# Reading a nanobody interface through its mutants

The surface our binder covers has three parts: a long loop, the strand that follows it, and one face of a helix. It belongs to the cyclic-phosphate processing Receiver domain-containing protein from the Parcubacteria group, and the binder is a nanobody of 121 residues. All structures and outcomes here are computed predictions, untested by experiment.

Target sequence: MKIFLDDQAWGDVREARVPRGWRVAVNFAEFKALIEESYETGDKVEAISFDNDLGEGSGELIEGVEIMKWLSERYPEIFRPEVEITVHSENVEAKRNMLGKIKFWQERVDELIAAKDRPDPWNELKVK

Starting nanobody: QVQLQESGGGVVGPGGSLRLACAFSGRIYAGLILAWFRQTPGEERDFVAAIRLLSGLTSYGDFVEGRFTITRDNAKNTVNLQMNFLKPEDTADYYCAADTGGYPGDDYEYWGQGTQVTVSS

Backbone model:
């Protein structure tokens, strides 16, 4: 599964910026649903590209960096080296901040996994 | 597997209105998009409208110009296309489609059989 988080990256074919074969999440609710589907079906996350500026069109007032933080806390294993995590935000400051957080979590991924409560098999879908 | 069934096509005079429905069933994927396309014989499919089931966000083809409205009814598992101010050039086969990926145009994974809309005097 390859995920593109962006509230503007869908609709008319002429405006497509999403690579072929990627899934689009326009807000946190859709992003969370895609992650949960990945774990439910075994379609492992291979790549995620983040935007930070999720506008009013998303229906939620949450920035991409907050979604990324939620991901690092709940599913830190996604920050393993085999997963490609990128940022396509046009906001230069937000992009720099997000890339710094990605690098920090990737360098500490084993520590983050060890610090996470280990779900037993029957509870692994009870993510808040 | 997503299953799609269109209804509501028919014949109407210029300036008239029609309401198309797309009943969907089967597995509901995260980020599922339902769309309407139209096609006349010998031409490529034209994008009409799309709606994201979870978020409710919509997108329209340029030629729609506010005349059509796509809505969802989660209780009935249907997506509807309200078409107003119909013109002879709106005559086409209208297809419901579903996709789980991001955007690339008419490359939708699941398609219905189509319903004919004819606008004639």
């Amino acid at each position: 599964m390859k995920i593109f988080l962006d509230d503007q990256a869908w609709g008319d074919v002429r405006e497509a910026r999403v690579p072929r074969g990627w899934r689009v999440a326009v807000n946190f609710a859709e992003f969370k649903a895609l992650i949960e589907e990945s774990y439910e079906t075994g379609d492992k996350v291979e790549a995620i590209s983040f935007d930070n500026d999720l506008g009013e069109g998303s229906g939620e007032l949450i920035e991409g960096v907050e979604i990324m933080k939620w991901l690092s806390e709940r599913y830190p294993e996604i920050f393993r080296p085999e997963v490609e995590i990128t940022v396509h935000s046009e906001n230069v400051e937000a992009k720099r901040n997000m890339l710094g957080k990605i690098k920090f979590w990737q360098e500490r991924v084993d520590e983050l996994i060890a610090a996470k409560d280990r779900p037993d098999p029957w509870n692994e879908l009870k993510v808040k | 597997q997503v299953q799609l069934q269109e209804s509501g096509g028919g014949v109407v005079g210029p300036g008239g209105s029609l309401r198309l429905a797309c009943a969907f069933s089967g597995r509901i994927y995260a980020g599922l998009i339902l769309a309407w396309f139209r096609q006349t014989p010998g031409e490529e499919r034209d994008f009409v409208a799309a709606i994201r089931l979870l978020s409710g966000l919509t997108s329209y083809g340029d030629f729609v110009e506010g005349r059509f409205t796509i809505t969802r009814d989660n209780a009935k598992n249907t997506v509807n296309l309200q078409m107003n101010f119909l013109k002879p050039e709106d005559t086409a086969d209208y297809y419901c489609a579903a996709d789980t990926g991001g955007y690339p145009g008419d490359d939708y994974e699941y398609w219905g059989q189509g319903t004919q809309v004819t606008v004639s005097s």

Numbering runs sequentially along each chain, not by an antibody scheme. The target's loop carries W10, V13 and R20, its strand R23 and V24, and its helix E30, A33, L34 and E37. At the outset, the binder's CDR1 lies against the helix, CDR2 spans target W10 and E30, and CDR3 follows the loop and strand.

Mutations are always in the binder. Each mutant is built from the current lead, the best design so far, and compared with it.

## 1. R52→K, S59→Y and P104→V

In CDR2, R52 packs against target W10 and V26, hydrogen-bonds to the V24 backbone and forms a salt bridge with E30. S59 also rests on target W10, while P104 in CDR3 only grazes target V13.

Taken together, these mutations appear to strongly disfavor binding, and the starting design remains the current lead. The mutant cannot be placed reliably on the target. Lysine keeps the charge but lacks arginine's flat, multi-donor guanidinium group, which may matter, though the other mutations could also be responsible.

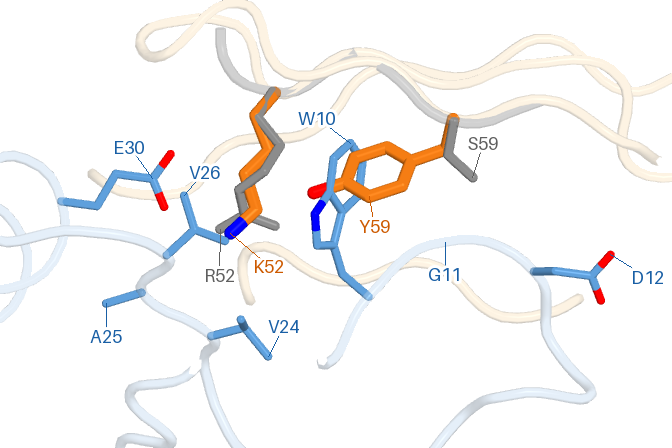
R52→K and S59→Y laid onto the earlier pose near target W10, V24 and E30, with old side chains gray, new ones orange and target residues blue. The close-ups each come from a single predicted structure, whose polar contacts are dashed; the discussion ignores those that don't recur across predictions.

## 2. R52→K, L57→Y and Y103→F

R52→K now has different partners. L57 in CDR2 touches target W10, V26 and G57. Y103 in CDR3 lies along target W10 to V13 and A16, hydrogen-bonding to the V13 backbone.

In this mutant, predicted recognition of the target is much poorer, with no dependable pose, and the lead stands. The shared lysine is a suspect, but phenylalanine also removes a hydroxyl and tyrosine adds bulk.

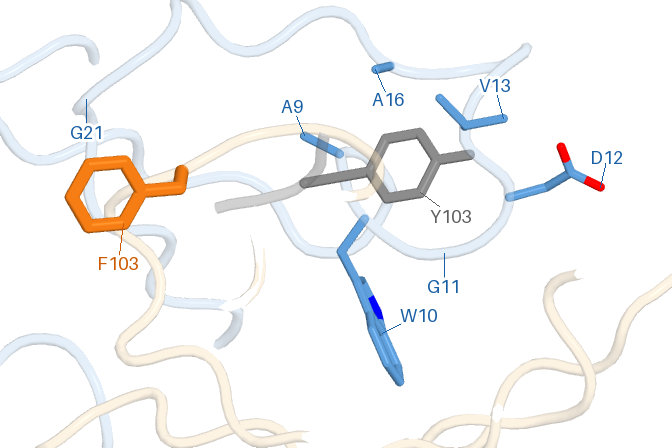
Y103→F laid onto the earlier pose beside target W10, V13 and A16.

## 3. S55→T, G101→T and Y103→R

S55 in CDR2 hydrogen-bonds to target E30. In CDR3, G101 hardly reaches target W22 and V24, and Y103 lies along the target loop.

Following these mutations, the complex shows improved predicted binding, and the mutant becomes the current lead. T55 packs on target E30, and T101 pairs backbone to backbone with target V24. R103 packs on target V18 and hydrogen-bonds to its backbone, despite the like charge of R20 nearby. Binder I33, A50 and T58 gain contacts with target W10, while L57 leaves target V26. Threonine favors extended backbones and may help the strand pairing, but no mutation can be credited alone.

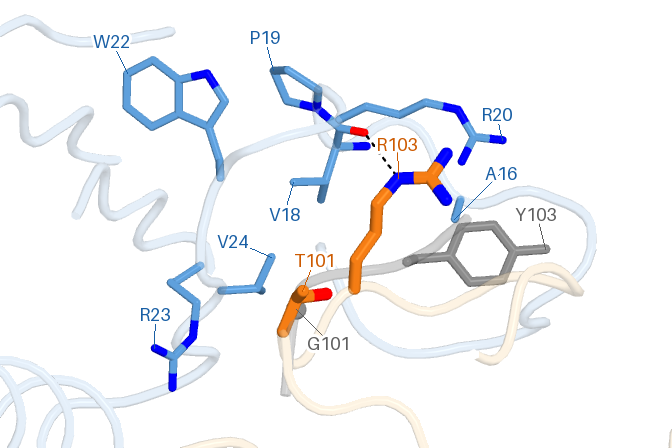
Y103→R and G101→T with target V18, R20 and V24.

## 4. G31→Y, A50→T and S59→N

G31 in CDR1 makes only glancing contact with target V24 and E30. A50 and S59 in CDR2 both pack on target W10.

With these mutations, the predicted affinity falls steeply, so none is kept. No convincing pose emerges. All three enlarge a small residue, so crowding is a reasonable guess.

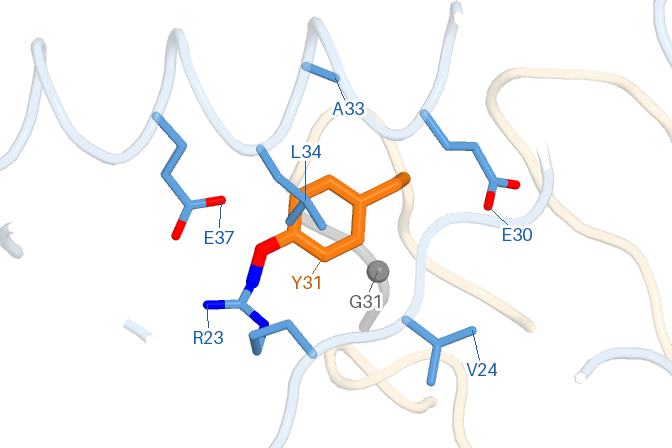
G31→Y among target R23, V24, E30 and L34.

## 5. A30→P

A30 in CDR1 packs on target A33 and L34, and its backbone hydrogen-bonds to target R23 and E37.

Set against the current lead, the mutant is predicted to bind more weakly and is dropped. Proline keeps the packing but loses the hydrogen bonds, and binder A50, L54 and T55 lose packing contacts too. Proline has no amide hydrogen to donate and restricts the backbone, which probably unsettles the fit.

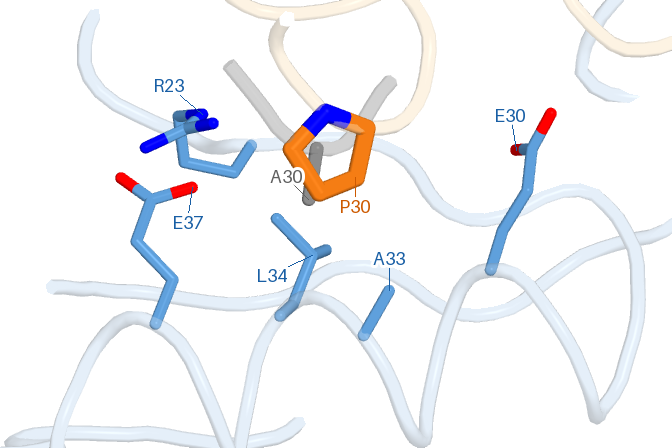
A30→P beside target R23, A33, L34 and E37.

## 6. Y29→R, S59→G and T100→R

Y29 in CDR1 brushes target R23 and E37, and S59 rests on target W10. The backbone of T100 in CDR3 hydrogen-bonds to target R23.

If these mutations are made, the binder is expected to bind far worse, so the lead is unchanged. R29 forms a salt bridge with target E37, but binder R27 loses its own. G59 all but leaves target W10, and R100 retains the backbone bond. The new salt bridge seems merely to replace an old one while packing is lost.

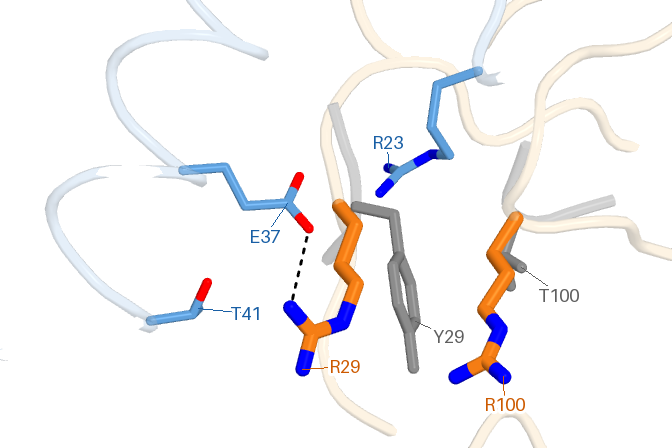
Y29→R and T100→R near target R23, E37 and T41.

## 7. A30→S, T101→S and R103→G

A30 sits against the target helix, T101 pairs with target V24, and R103 holds the backbone of target V18.

As a group, these mutations appear to disfavor binding and are not carried forward. S30 adds a hydrogen bond to target E37 but leaves L34. S101 loses the strand pairing, and G103 scarcely touches the target. Binder R27 also loses its salt bridge, and I33 and A50 come off target W10. These losses plausibly outweigh the new bond.

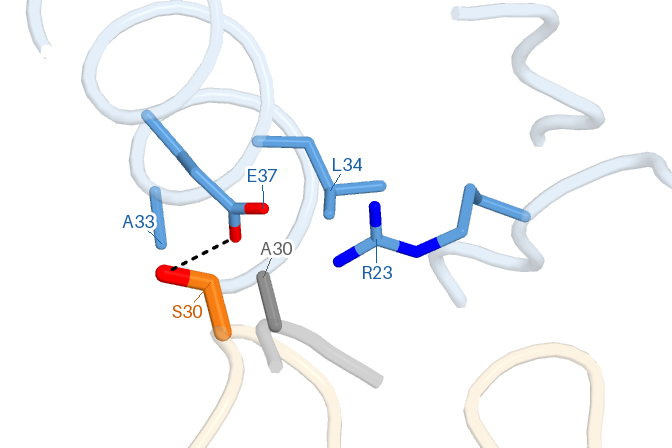
A30→S with target R23, A33, L34 and E37.

## 8. T58→E, S59→A and D107→P

In CDR2, T58 hydrogen-bonds through its backbone to target W10, and S59 packs on that residue. D107 in CDR3 forms a salt bridge with target R20.

Modelled recognition is far poorer in this mutant, which has no reliable pose and is discarded. Proline cannot make the salt bridge, and glutamate may bring an unwelcome charge toward target D12, but we cannot separate the effects.

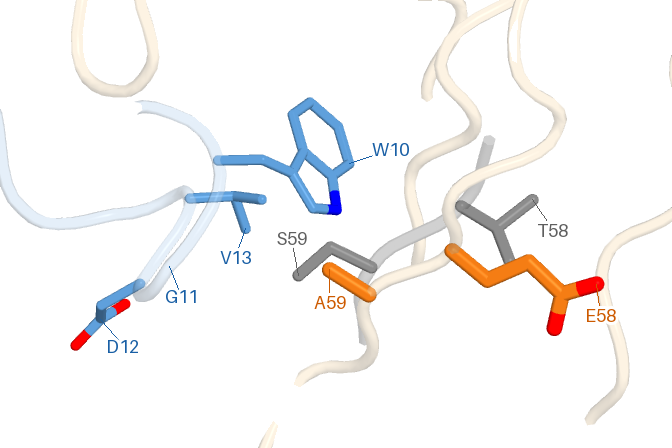
S59→A and T58→E beside target W10, G11, D12 and V13.

## 9. Y108→E

Y108 in CDR3 makes only marginal contact with target V13.

Following Y108→E, the complex shows severely impaired predicted binding, and the current lead stays. No pose is trustworthy, a result that so slight a contact does not explain. Perhaps the ring supports the shape of CDR3, or the added charge is poorly tolerated.

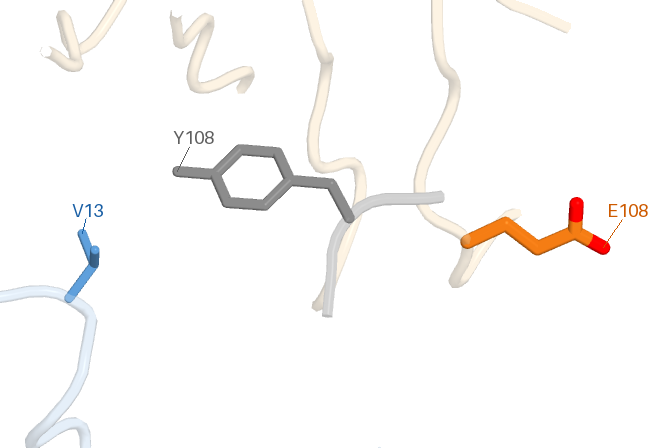
Y108→E laid onto the earlier pose near target V13.

## 10. R27→K, A30→K and G102→I

R27 in CDR1 forms a salt bridge with target E37, close to the like-charged R23. A30 lies on the target helix, and G102 in CDR3 skims target V24.

With this trio, the computed affinity falls sharply, and the mutant is set aside. Its placement is uncertain. Large side chains at 30 and 102 may simply find no room.

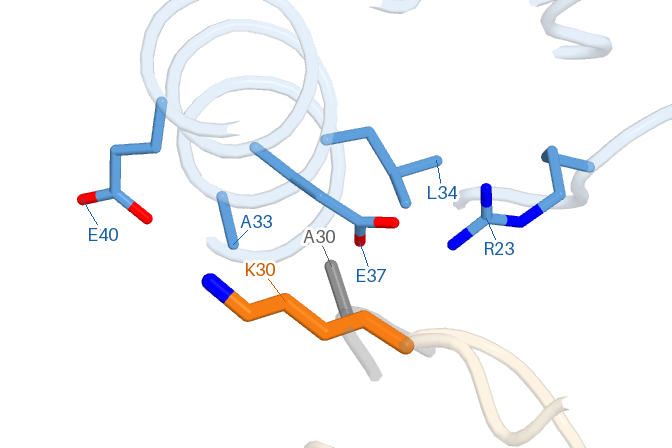
A30→K near target A33, L34, E37 and E40.

## 11. G31→S, P104→L and D106→Y

G31 is barely in contact with target V24 and E30. In CDR3, P104 now packs on target W10, V13 and A16, while D106 grazes target V13 and R14.

Compared with the current lead, this mutant is predicted to bind more tightly, and it takes over. S31 hydrogen-bonds to target R23, L104 packs on target W10 and V13, and Y106 also covers V13. Leucine and an aromatic ring likely suit this nonpolar patch, although each mutation's share is unknown.

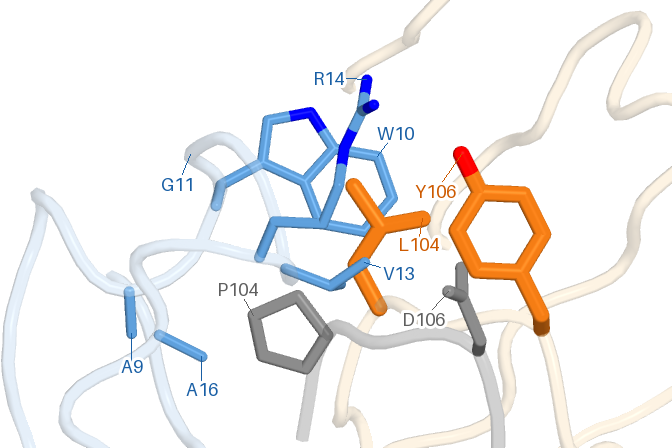
P104→L and D106→Y around target W10, V13 and R14.

## 12. G102→F

G102 only skims target V24, next to the strand pairing made by binder T101.

If G102→F is made, the binder is expected to bind much worse, so glycine stays. No credible pose is found, as in the mutant carrying isoleucine here. The position may lack space or need a backbone shape that glycine adopts most easily.

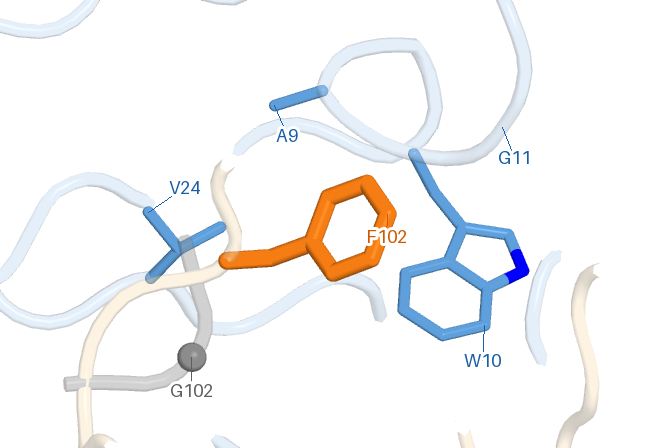
G102→F near target A9, W10, G11 and V24.

## 13. T55→R

In the current lead, T55 both packs on target E30 and hydrogen-bonds to it.

Taken on its own, T55→R appears to disfavor binding and is not kept. We might expect a salt bridge, but arginine leaves target E30 and packs on target A29 instead. It is probably too long for a contact that serine and threonine can both make.

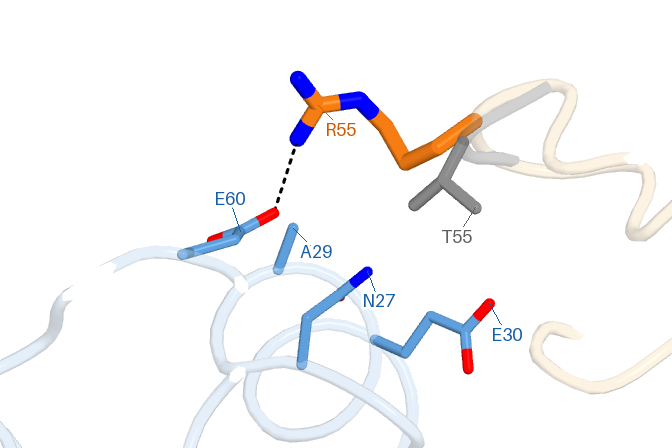
T55→R beside target N27, A29, E30 and E60.

## 14. Y29→S, S31→D and Y106→Q

Y29 lightly touches target R23 and E37, S31 hydrogen-bonds to target R23, and Y106 covers target V13.

In this mutant, predicted recognition is much poorer, and the lead holds. The pose is unresolved. Aspartate could pair with target R23, but target E30 and E37 may repel it, and the loss of either aromatic ring could also matter.

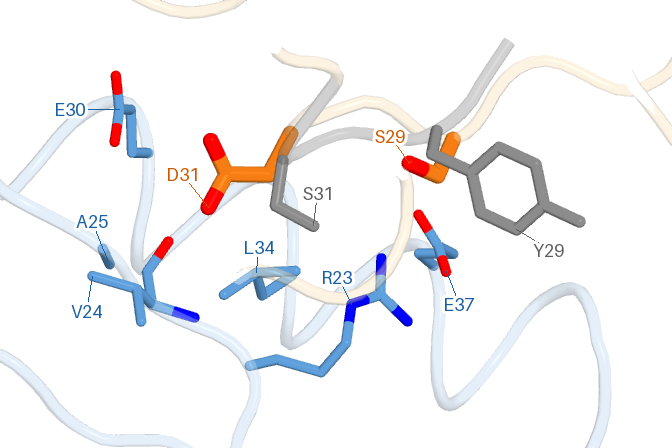
S31→D and Y29→S laid onto the earlier pose near target R23, E30 and E37.

## 15. Y29→R, A30→I and S31→T

These mutations run consecutively along CDR1. Y29 brushes target R23 and E37, A30 packs on target A33 and L34 with a backbone bond to E37, and S31 bonds to target R23.

After these changes, the complex shows greatly impaired predicted binding, and none is retained. R29 pairs with target E40, I30 packs on target E37 without the backbone bond, and T31 has no stable contact. Binder R27, R52 and T55 also lose contacts with the helix, while R103 and L104 find new ones elsewhere. The branched side chains may push CDR1 out of position.

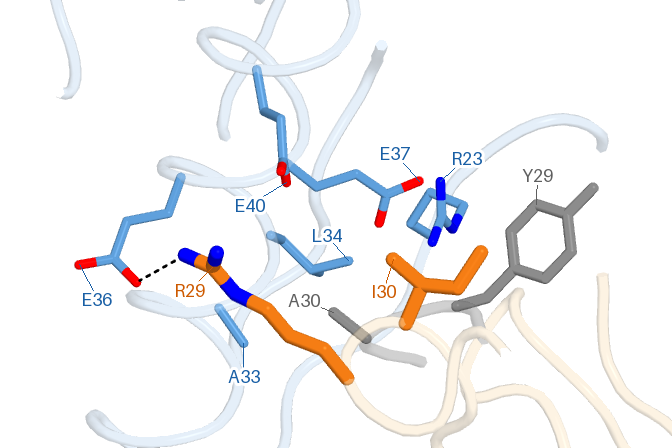
A30→I and Y29→R near target A33, L34, E37 and E40.

## 16. I33→V

In the current lead, I33 in CDR1 only just touches target W10.

With I33→V, the predicted affinity rises, and this mutant becomes the current lead. Valine packs on target W10, while binder T101 gains packing on target R23 and L104 on target G11. Removing a single carbon seems to let the surfaces settle closer.

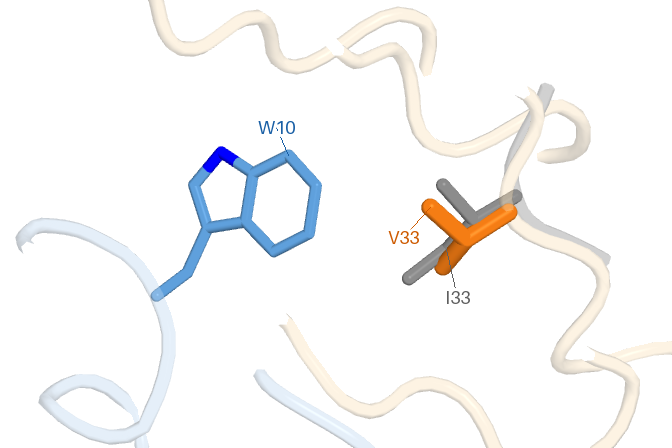
I33→V beside target W10.

## 17. R52→D

R52 packs on target W10, V26 and E30, bonds to the V24 backbone and forms a salt bridge with E30.

Against the current lead, the mutant is predicted to bind far more weakly and is rejected. It has no reliable pose. Aspartate is short, cannot donate the hydrogen bond, and probably faces repulsion from target E30. The lysine mutants also fare badly, hinting that charge is not the whole requirement, though they carry other mutations.

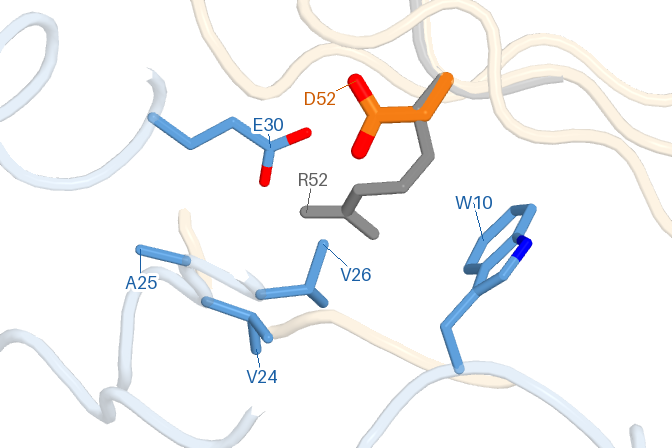
R52→D laid onto the earlier pose near target W10, V24, V26 and E30.

## What this target wants

The best design is mutant 16, carrying G31→S, I33→V, S55→T, G101→T, Y103→R, P104→L and D106→Y. It is predicted to bind far better than the start, with moderate confidence in the modelled interface.

Final nanobody: QVQLQESGGGVVGPGGSLRLACAFSGRIYASLVLAWFRQTPGEERDFVAAIRLLTGLTSYGDFVEGRFTITRDNAKNTVNLQMNFLKPEDTADYYCAADTTGRLGYDYEYWGQGTQVTVSS

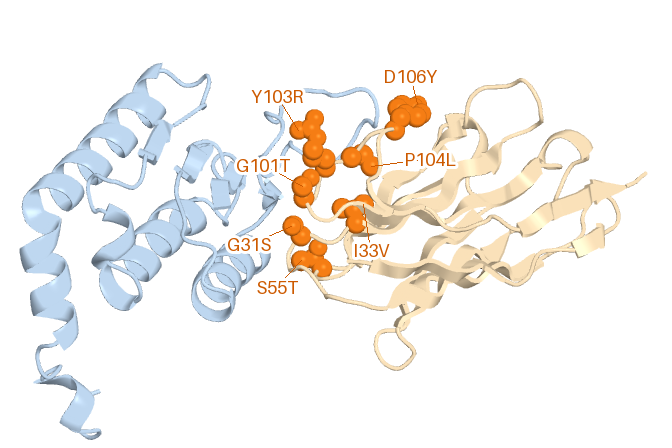
The final complex, with the target pale blue, the binder pale orange and side chains that differ from the start as orange spheres.

The predictions favor close packing around target W10, from small residues at binder positions 33, 50 and 59 and leucine at 104. That leucine and tyrosine at 106 cover target V13. Binder R52 links the target's loop, strand and helix, while the short polar T55 joins it at target E30.

Along the target strand, the favored design uses backbone bonds from binder T100 and T101, with S31 bonding to target R23. Alanine at binder position 30 fits the helix and leaves its backbone free to bond. At the edges, binder R27 pairs with target E37, D107 pairs with target R20, and R103 holds the loop backbone. Many of these preferences come from grouped mutations and remain tentative.

The clearest things to avoid, according to the predictions, are proline at binder position 30, aspartate at 52, arginine at 55, a bulky ring at 102 and glutamate at 108. Even a residue that hardly touches the target may be needed as it is.